A binder for this site on a flavin reductase family protein from the Terrabacteria group faces a mixed chemical problem. Serines, positively charged side chains and exposed loop backbone lie among hydrophobic patches, and any polar group that the binder buries needs a partner to replace the water it loses.

The target sequence is: MDKHISKVHMQSVSSSYFYPWPMVMVSCVSPDGKPNIITIGASSVCSSAPPTIGIAVSPQRYSYRLIVETGDFGVNLPSPEQVEATDFCGTHSGRDMDKFAAAGLSVQPPALIRSPLIAECPVSLECRLREVVDLGSHHWVIGEMVAAHVDQRLLDAQGRFSPSAQHALFCFGGDYRRVGEQIALWFFTR

The starting design, a 63-residue minibinder, is: MEELDLSKAEILDSQPDPFLDNRDGGKVAEAVVLVVRQGDKIYSAYVELDKDGNVLWMWYREL

The two are predicted to dock like this:
């Protein structure tokens, strides 16, 4: 059996070589209280203490202005049941519409921030804007997670988060996918 | 500092933009990442286009 992989040295680079990405629905609010949503494909946890997340948002987006002006945002993790709303919120502007209503989604009140949460998403994180880093076409918008809301069905009998019960939504560039089967547990080579 | 003019540049590479985010309700029909040559300079460019192929917005940097 040949254990070696033959790779091509590509002539150019693309961030599309770095799939898969989790789908994230970022909720925000205008200074005058109008809620909005933007679907983001490029996001990552950046730090454990304080718990910190980054999202890639173009400065050309309506949501970018809301996040920067209001200073907070919600990070909502959709399940496959929200795939239609996920796609809608990534292809339409909230400048001219109420995306909650148009996507058939419900506002969940936040505990600590101004931005609404998405009631239908099994995980919602309240984030306070910490820093914005200009990376070119998109800015890396960094928020500190200050509150979390988790569907109780994702918790075990001790109230601990059981992420294997979550039906997360992912993409491989141009598609939406479910989480596949578990292959192994962490540390199985001990 | 001379501006990049895509009508005068040679496209060396073109890839669709992989980011999924709001495209202003359909005004942005396509986004691409380009490597282009203009004169003796090479640029990396991110370009947003409408349905007719007009440039709505561009970010670029000399490589």
């Amino acid at each position: 059996m040949d254990k070696h992989i033959s790779k091509v040295h590509m002539q150019s680079v693309s961030s599309s070589y770095f799939y898969p990405w989790p789908m994230v629905m970022v909720s925000c609010v205008s200074p005058d209280g109008k809620p909005n949503i933007i679907t983001i494909g490029a996001s990552s946890v950046c730090s454990s203490a304080p718990p910190t997340i980054g999202i890639a948002v173009s400065p050309q987006r309506y949501s970018y202005r809301l996040i920067v002006e209001t200073g907070d945002f919600g990070v909502n993790l959709p399940s496959p049941e929200q795939v239609e709303a996920t796609d809608f919120c990534g292809t339409h502007s909230g400048r001219d519409m109420d995306k909650f209503a148009a996507a058939g989604l419900s506002v969940q009140p936040p505990a600590l921030i101004r931005s609404p949460l998405i009631a239908e998403c099994p995980v919602s994180l309240e984030c306070r804007l910490r820093e914005v880093v200009d990376l070119g076409s998109h800015h890396w918008v960094i928020g500190e997670m200050v509150a979390a809301h988790v569907d109780q069905r994702l918790l075990d009998a001790q109230g601990r988060f059981s992420p294997s019960a979550q039906h997360a939504l992912f993409c491989f560039g141009g598609d939406y996918r479910r989480v596949g089967e578990q292959i192994a547990l962490w540390f199985f080579t001990r | 500092m001379e501006e990049l003019d895509l009508s005068k540049a040679e496209i060396l590479d073109s890839q669709p933009d992989p980011f999924l985010d709001n495209r202003d309700g359909g005004k942005v029909a396509e986004a691409v990442v380009l490597v282009v040559r203009q004169g003796d300079k090479i640029y990396s460019a991110y370009v947003e286009l409408d349905k007719d192929g007009n440039v709505l917005w561009m970010w670029y940097r000399e490589l």

All structures and binding effects described here come from a predictive model, with no laboratory measurement behind them. Each step mutates the parent, meaning the best design so far. Residues belong to the binder unless identified as the target's.

At the start, loop residue L20 rests against target Y176, G25 grazes target S93, and E48, on the third strand, forms a salt bridge with target R61. Is L20->F/G25->A/E48->Y bad news for binding? Yes, predicted binding is far worse. The model cannot place the variant reliably, so there are no new contacts to read. Losing the charge pair may contribute, but the mutations cannot be separated. The parent stays.

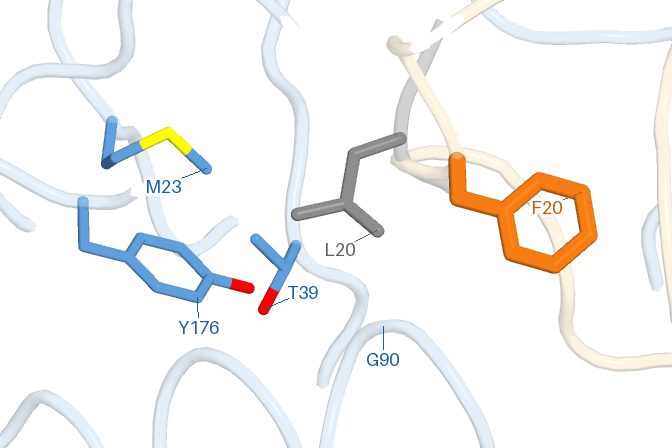
L20->F is shown near target M23, T39, G90 and Y176, with the old side chain gray, the new one orange and target residues blue. Only one of the repeated predictions is pictured each time, with dashes for its possible hydrogen bonds; only those that persist from model to model count as bonds in the text.

In the loop, N22 touches target I38 and hydrogen-bonds with target R61, H92 and S93. R23 skims target G90, and D24 pairs with target R95. Judge N22->M/R23->P/D24->E: does binding drop? No, it is predicted to climb, and this variant becomes the parent.

M22 lies against target T39 and G90, bonding backbone to backbone with the former, while P23 makes little contact. E24 forms a salt bridge with target K99 and hydrogen bonds with target N36, Y62, S63, G90 and S93. The loop also reseats, putting L20 against target W21, A42 and H138, where F19 lay before. Glutamate's longer reach and proline's rigidity may both support this arrangement.

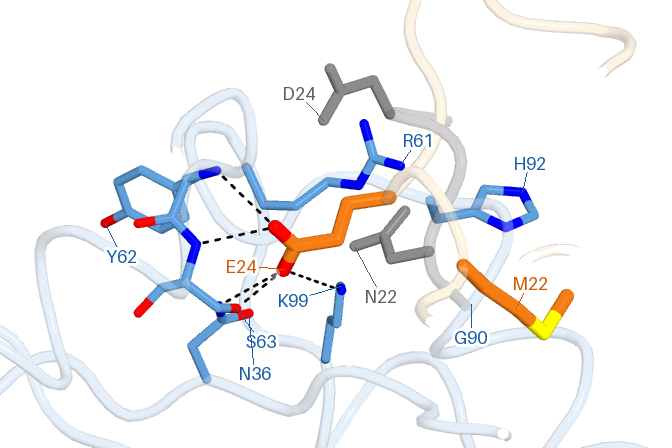
D24->E and N22->M are shown with target N36, S63, G90 and K99, with the old binder laid onto the new pose.

Loop residue D17 hydrogen-bonds to target S15, and E48 still pairs with target R61. In which direction does D17->Y/E48->D shift affinity? Downward; predicted affinity drops, and the parent is kept. Neither new residue holds a steady contact. Tyrosine may be too bulky for the serine contact, and the shorter aspartate may reach the arginine less easily.

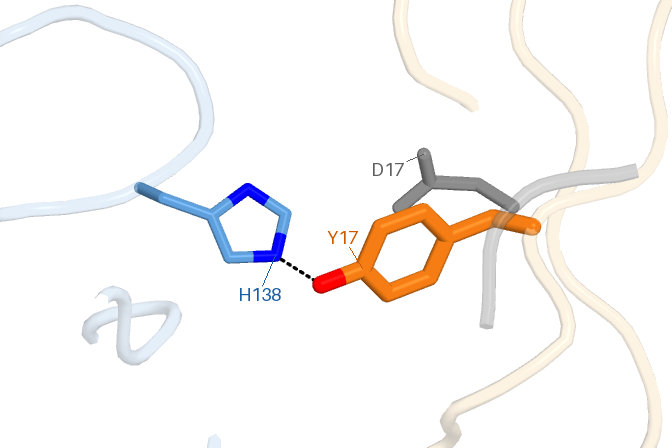
D17->Y is shown with target H138, with the old binder laid onto the new pose.

W59, on the fourth strand, covers target G136 and S137, while E48 has its salt bridge to target R61. After E48->D/W59->F, how well does the binder bind? Less well than the parent, the model predicts, so the pair is dropped. F59 covers the same residues, and this time D48 keeps the bridge. Elsewhere, P18 loses target G173 and G25 loses its backbone bond to target T91. The contacts at the mutated positions do not explain the decline.

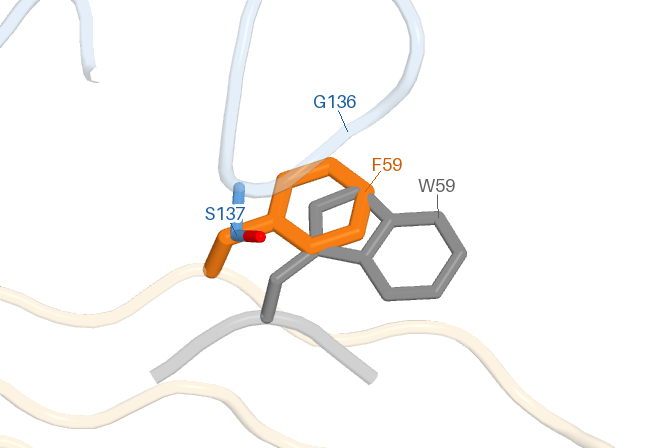
W59->F is shown beside target G136 and S137.

D17 bonds to target S15, L20 nestles among target W21, A42, A56 and H138, and E24 holds the polar network around target S63 and K99. What would you anticipate from D17->S/L20->A/E24->Q? A large decline in predicted binding, which leaves the parent in place. No dependable bound arrangement emerges. Alanine plausibly underfills the leucine's pocket, and glutamine cannot form a salt bridge, though the share of each is unknown.

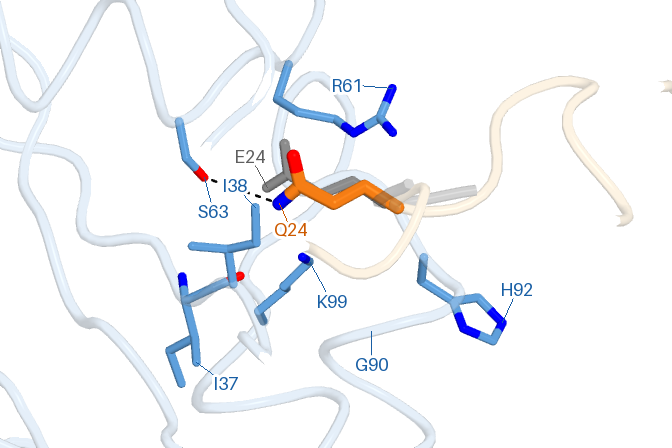
E24->Q is shown with target I38, R61, S63 and K99.

F19 now only brushes target W21 and R61, and V33, on the second strand, skims target S12 to S14. Loop residue D21 pairs with target R61 and hydrogen-bonds to target S58 and H138. May I ask whether F19->L/D21->E/V33->I is bad news? Yes, modelled binding weakens, and the parent stands. E21 keeps those interactions and adds packing against target I38 and I40, while L19 and I33 remain marginal. These contacts offer no clear cause, and they show that touching more of the target need not help.

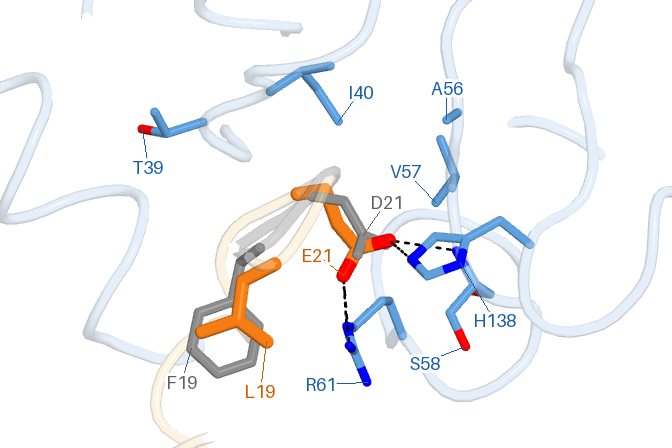
D21->E and F19->L are shown with target I40, S58, R61 and H138.

D17 bonds to target S15, and V35, on the second strand, leans on target S12. Judge D17->Q/V35->A: does binding drop? No, it holds about steady in the prediction, and the parent is retained. Q17 bonds to both the side chain and backbone of target S15, and D21 and M22 gain backbone bonds to target R61. However, A35 hardly reaches the target, and E24, Y46 and W59 lose some packing. Gains and losses may cancel.

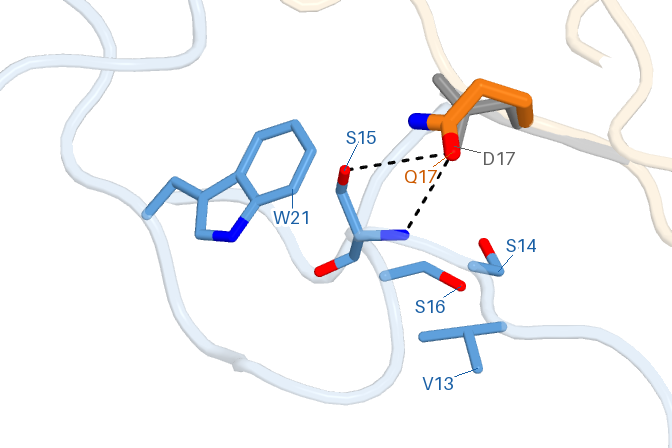
D17->Q is shown with target S14, S15, S16 and W21.

Next to D17 and its bond to target S15, P18 sits against target S16, W21 and G173. Which way does D17->N/P18->F move affinity? Upward; computed affinity rises, and both mutations are carried forward. N17 hydrogen-bonds to target S14 and S15. F18 bonds through its backbone to target S16 and lies over target G173 and G174.

The chemistry suggests reasons for both. Asparagine can donate as well as accept hydrogen bonds, which suits a run of serines. Replacing proline frees a backbone NH, and glycines leave room for a flat ring to approach.

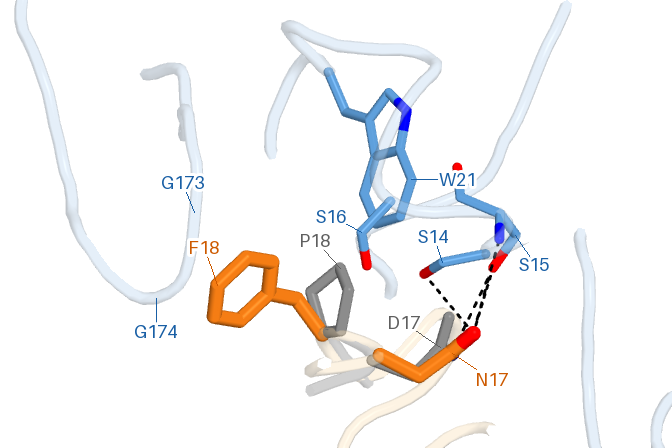
P18->F and D17->N are shown with target S14, S15, S16, G173 and G174.

E24 and E48 pair with target K99 and R61 respectively, and Y46, on the third strand, rests on target S137 and H138. After E24->L/Y46->F/E48->P, how well does the binder bind? Far less well, by prediction, so the parent remains. The model finds no trustworthy placement. Both salt-bridging groups are gone, and proline may also distort the strand.

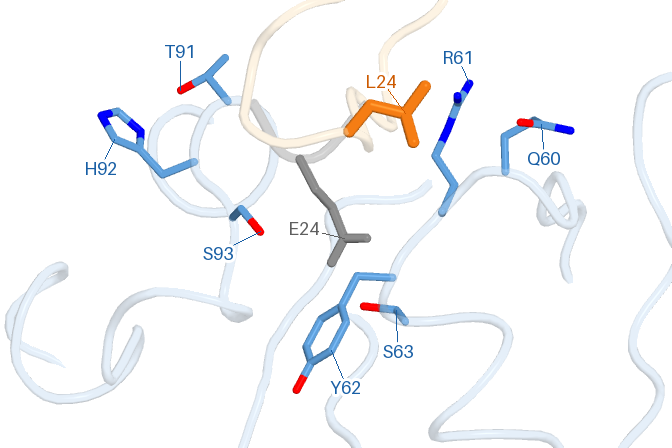
E24->L is shown near target R61, Y62, S63 and S93, with the variant laid onto the parent's pose.

F18 covers target G173 and G174, E24 bonds around target S63, and Y46 contacts target S137 and H138. If you tried F18->L/E24->F/Y46->D, what would you expect? A steep decline in modelled binding, and nothing is kept. The variant's position is too uncertain for its contacts to be read. A phenyl ring probably suits the glutamate's polar site poorly, and the other mutations remove aromatic packing surface.

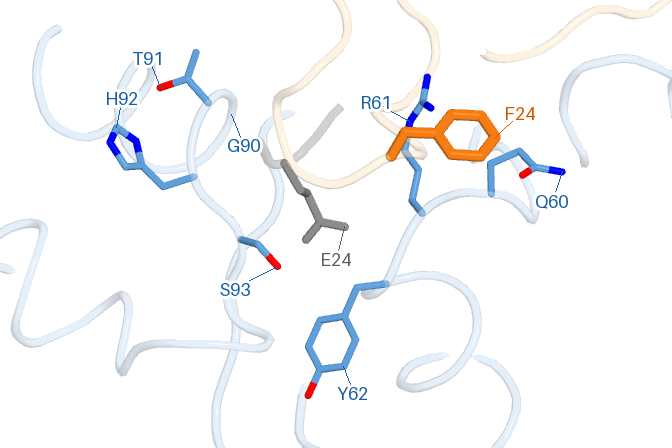
E24->F is shown near target R61, Y62, G90 and H92, with the variant laid onto the parent's pose.

L12, on the first strand, grazes target Q11, F19 brushes target W21 and R61, and E48 pairs with that arginine. Is L12->M/F19->M/E48->V bad news for binding? Yes, very bad news in the model, and the parent is unchanged. M12 stays peripheral, M19 and V48 make no lasting contact, and L20, E24 and Y46 lose some packing. The missing salt bridge is the likeliest cause, since the other mutated positions had little contact to lose.

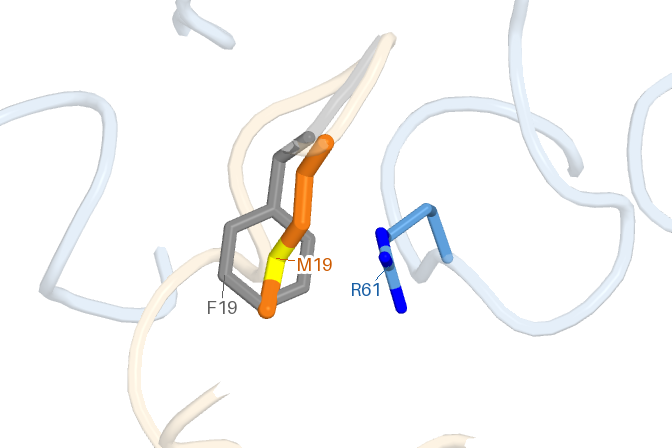
F19->M is shown with target R61.

L20 fills the pocket by target W21 and A56, E24 reaches target N36, S63 and K99, and V33 now rests on target S14. Judge L20->Q/E24->D/V33->M: does binding drop? Yes, it is predicted to drop, so the variant is set aside. Q20 keeps the backbone bonds to target G41 and A42 and hydrogen-bonds to target S15 and H138, but loses target W21 and A56. D24 scarcely touches the target, while M33 keeps the valine's contact. Aspartate seems too short for the network despite carrying the same charge.

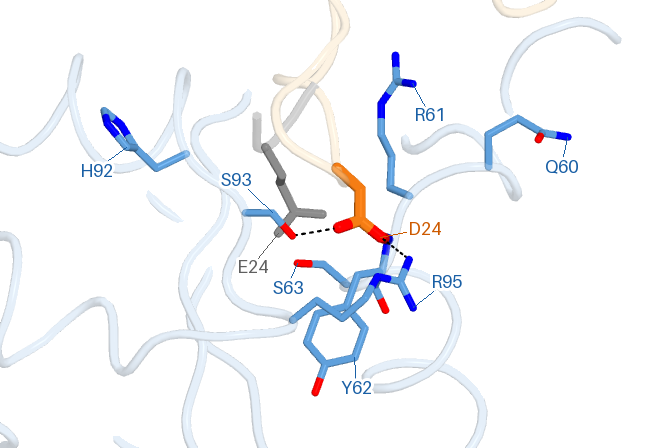
E24->D is shown with target R61, Y62, S63 and S93.

D13, on the first strand, lies against target Q11 and hydrogen-bonds to target S12. N17 bonds to target S14 and S15, and V33 touches target S14. In which direction does D13->S/N17->F/V33->A shift affinity? Sharply downward, the model predicts, and the parent stays. S13 retains a bond to target S12, but F17 makes only glancing contact and A33 has no steady partner. Together the mutations probably loosen the hold on this serine-rich stretch.

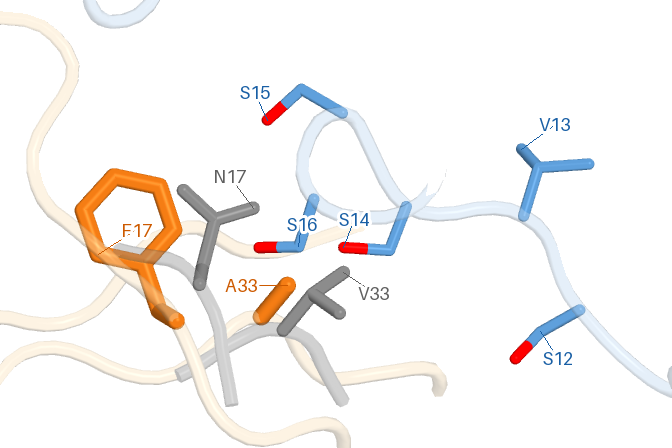
N17->F and V33->A are shown along target S12 to S16.

D13 bonds to target S12, F18 lies over target G173 and G174, and E48 pairs with target R61. After D13->E/F18->Y/E48->S, how well does the binder bind? It is expected to bind much less well than the parent, which is kept. No reliable complex is obtained. Removing the charge at position 48 is again a suspect, although the longer acid or the added ring hydroxyl could also fit badly.

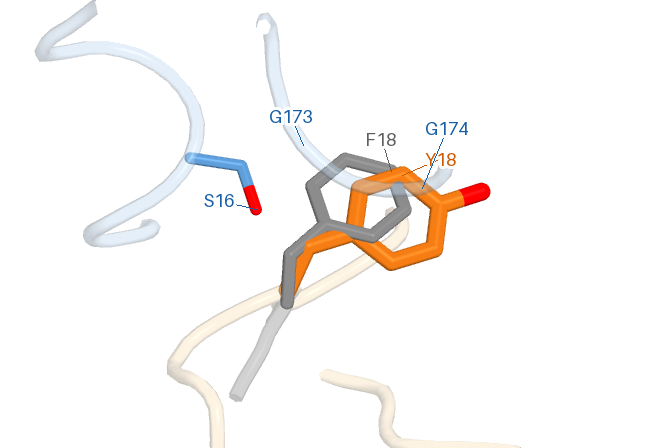
F18->Y is shown with target S16, G173 and G174.

In the loop, G25 bonds backbone to backbone with target T91 and K27 has no steady partner, while on the fourth strand W59 covers target G136 and S137. What would you anticipate from G25->S/K27->D/W59->F? An improvement in predicted binding, making this the new parent. S25 only skims target G90 to S93, and G26 takes over the bond to target T91. D27 makes no stable contact, and F59 preserves the packing.

A better-settled loop is one possible reason, but the contacts do not establish it. W59->F also appeared in a losing variant with E48->D, so it cannot simply be given the credit.

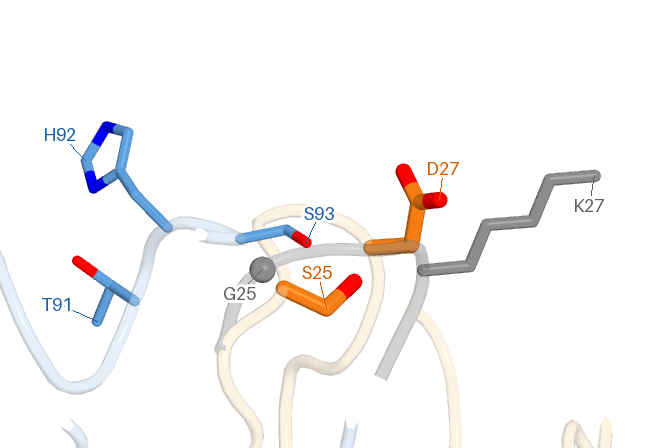
G25->S and K27->D are shown with target T91, H92 and S93.

L20 sits among target W21, A42, A56 and H138, and Y46 rests on target S137 and H138. Would you say L20->Q/Y46->N is bad news? Yes, computed binding is far worse, and the parent stands. Q20 keeps its backbone bonds and bonds to target S15, but again loses target W21 and A56, while N46 has no steady contact. Polar amides appear to be poor replacements for these packing side chains.

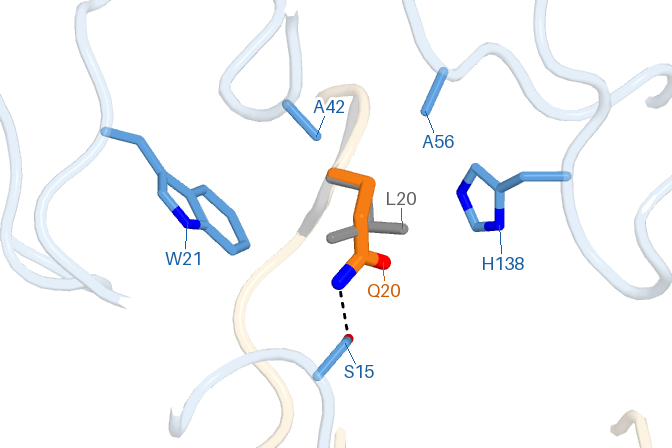
L20->Q is shown with target S15, W21, A42, A56 and H138.

The best design overall carries N22->M/R23->P/D24->E, D17->N/P18->F and G25->S/K27->D/W59->F. It is predicted to bind far better than the starting design, and its interface is modelled with confidence.

Its sequence is: MEELDLSKAEILDSQPNFFLDMPESGDVAEAVVLVVRQGDKIYSAYVELDKDGNVLWMFYREL

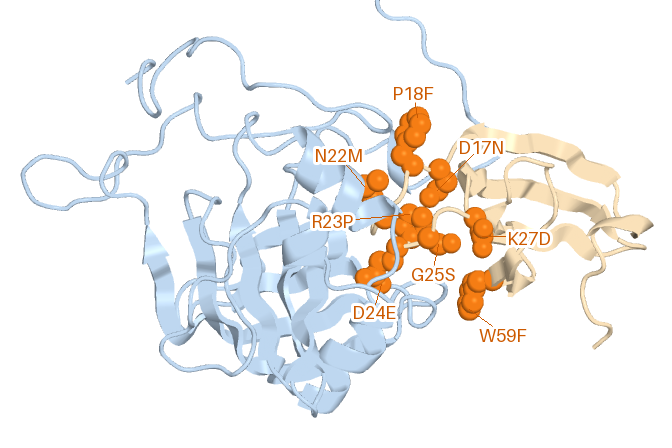
The final complex is shown with the target pale blue, the binder pale orange and the side chains that differ from the start as orange spheres.

The predictions favor a binder whose loop carries most of the interface, although every step changes several residues, so individual preferences are inferences. Along the target's serine-rich stretch, they favor hydrogen-bonding side chains at 13 and 17, followed by F18 over target G173 and G174. Further along the loop, they favor hydrophobic L20 in the pocket by target W21, a short acid at 21 facing target R61, M22 against target T39, and glutamate at 24 to reach target S63 and K99. The loop's own backbone should remain free to pair with the target's.

On the strands, the predictions favor E48 for the salt bridge with target R61, and aromatic residues at 46, 57 and 59 around target S137, with phenylalanine sufficient at 59. They argue against shortening or neutralizing either glutamate, making position 20 small or polar, placing an aromatic ring at 17, or trading Y46 for a small polar side chain.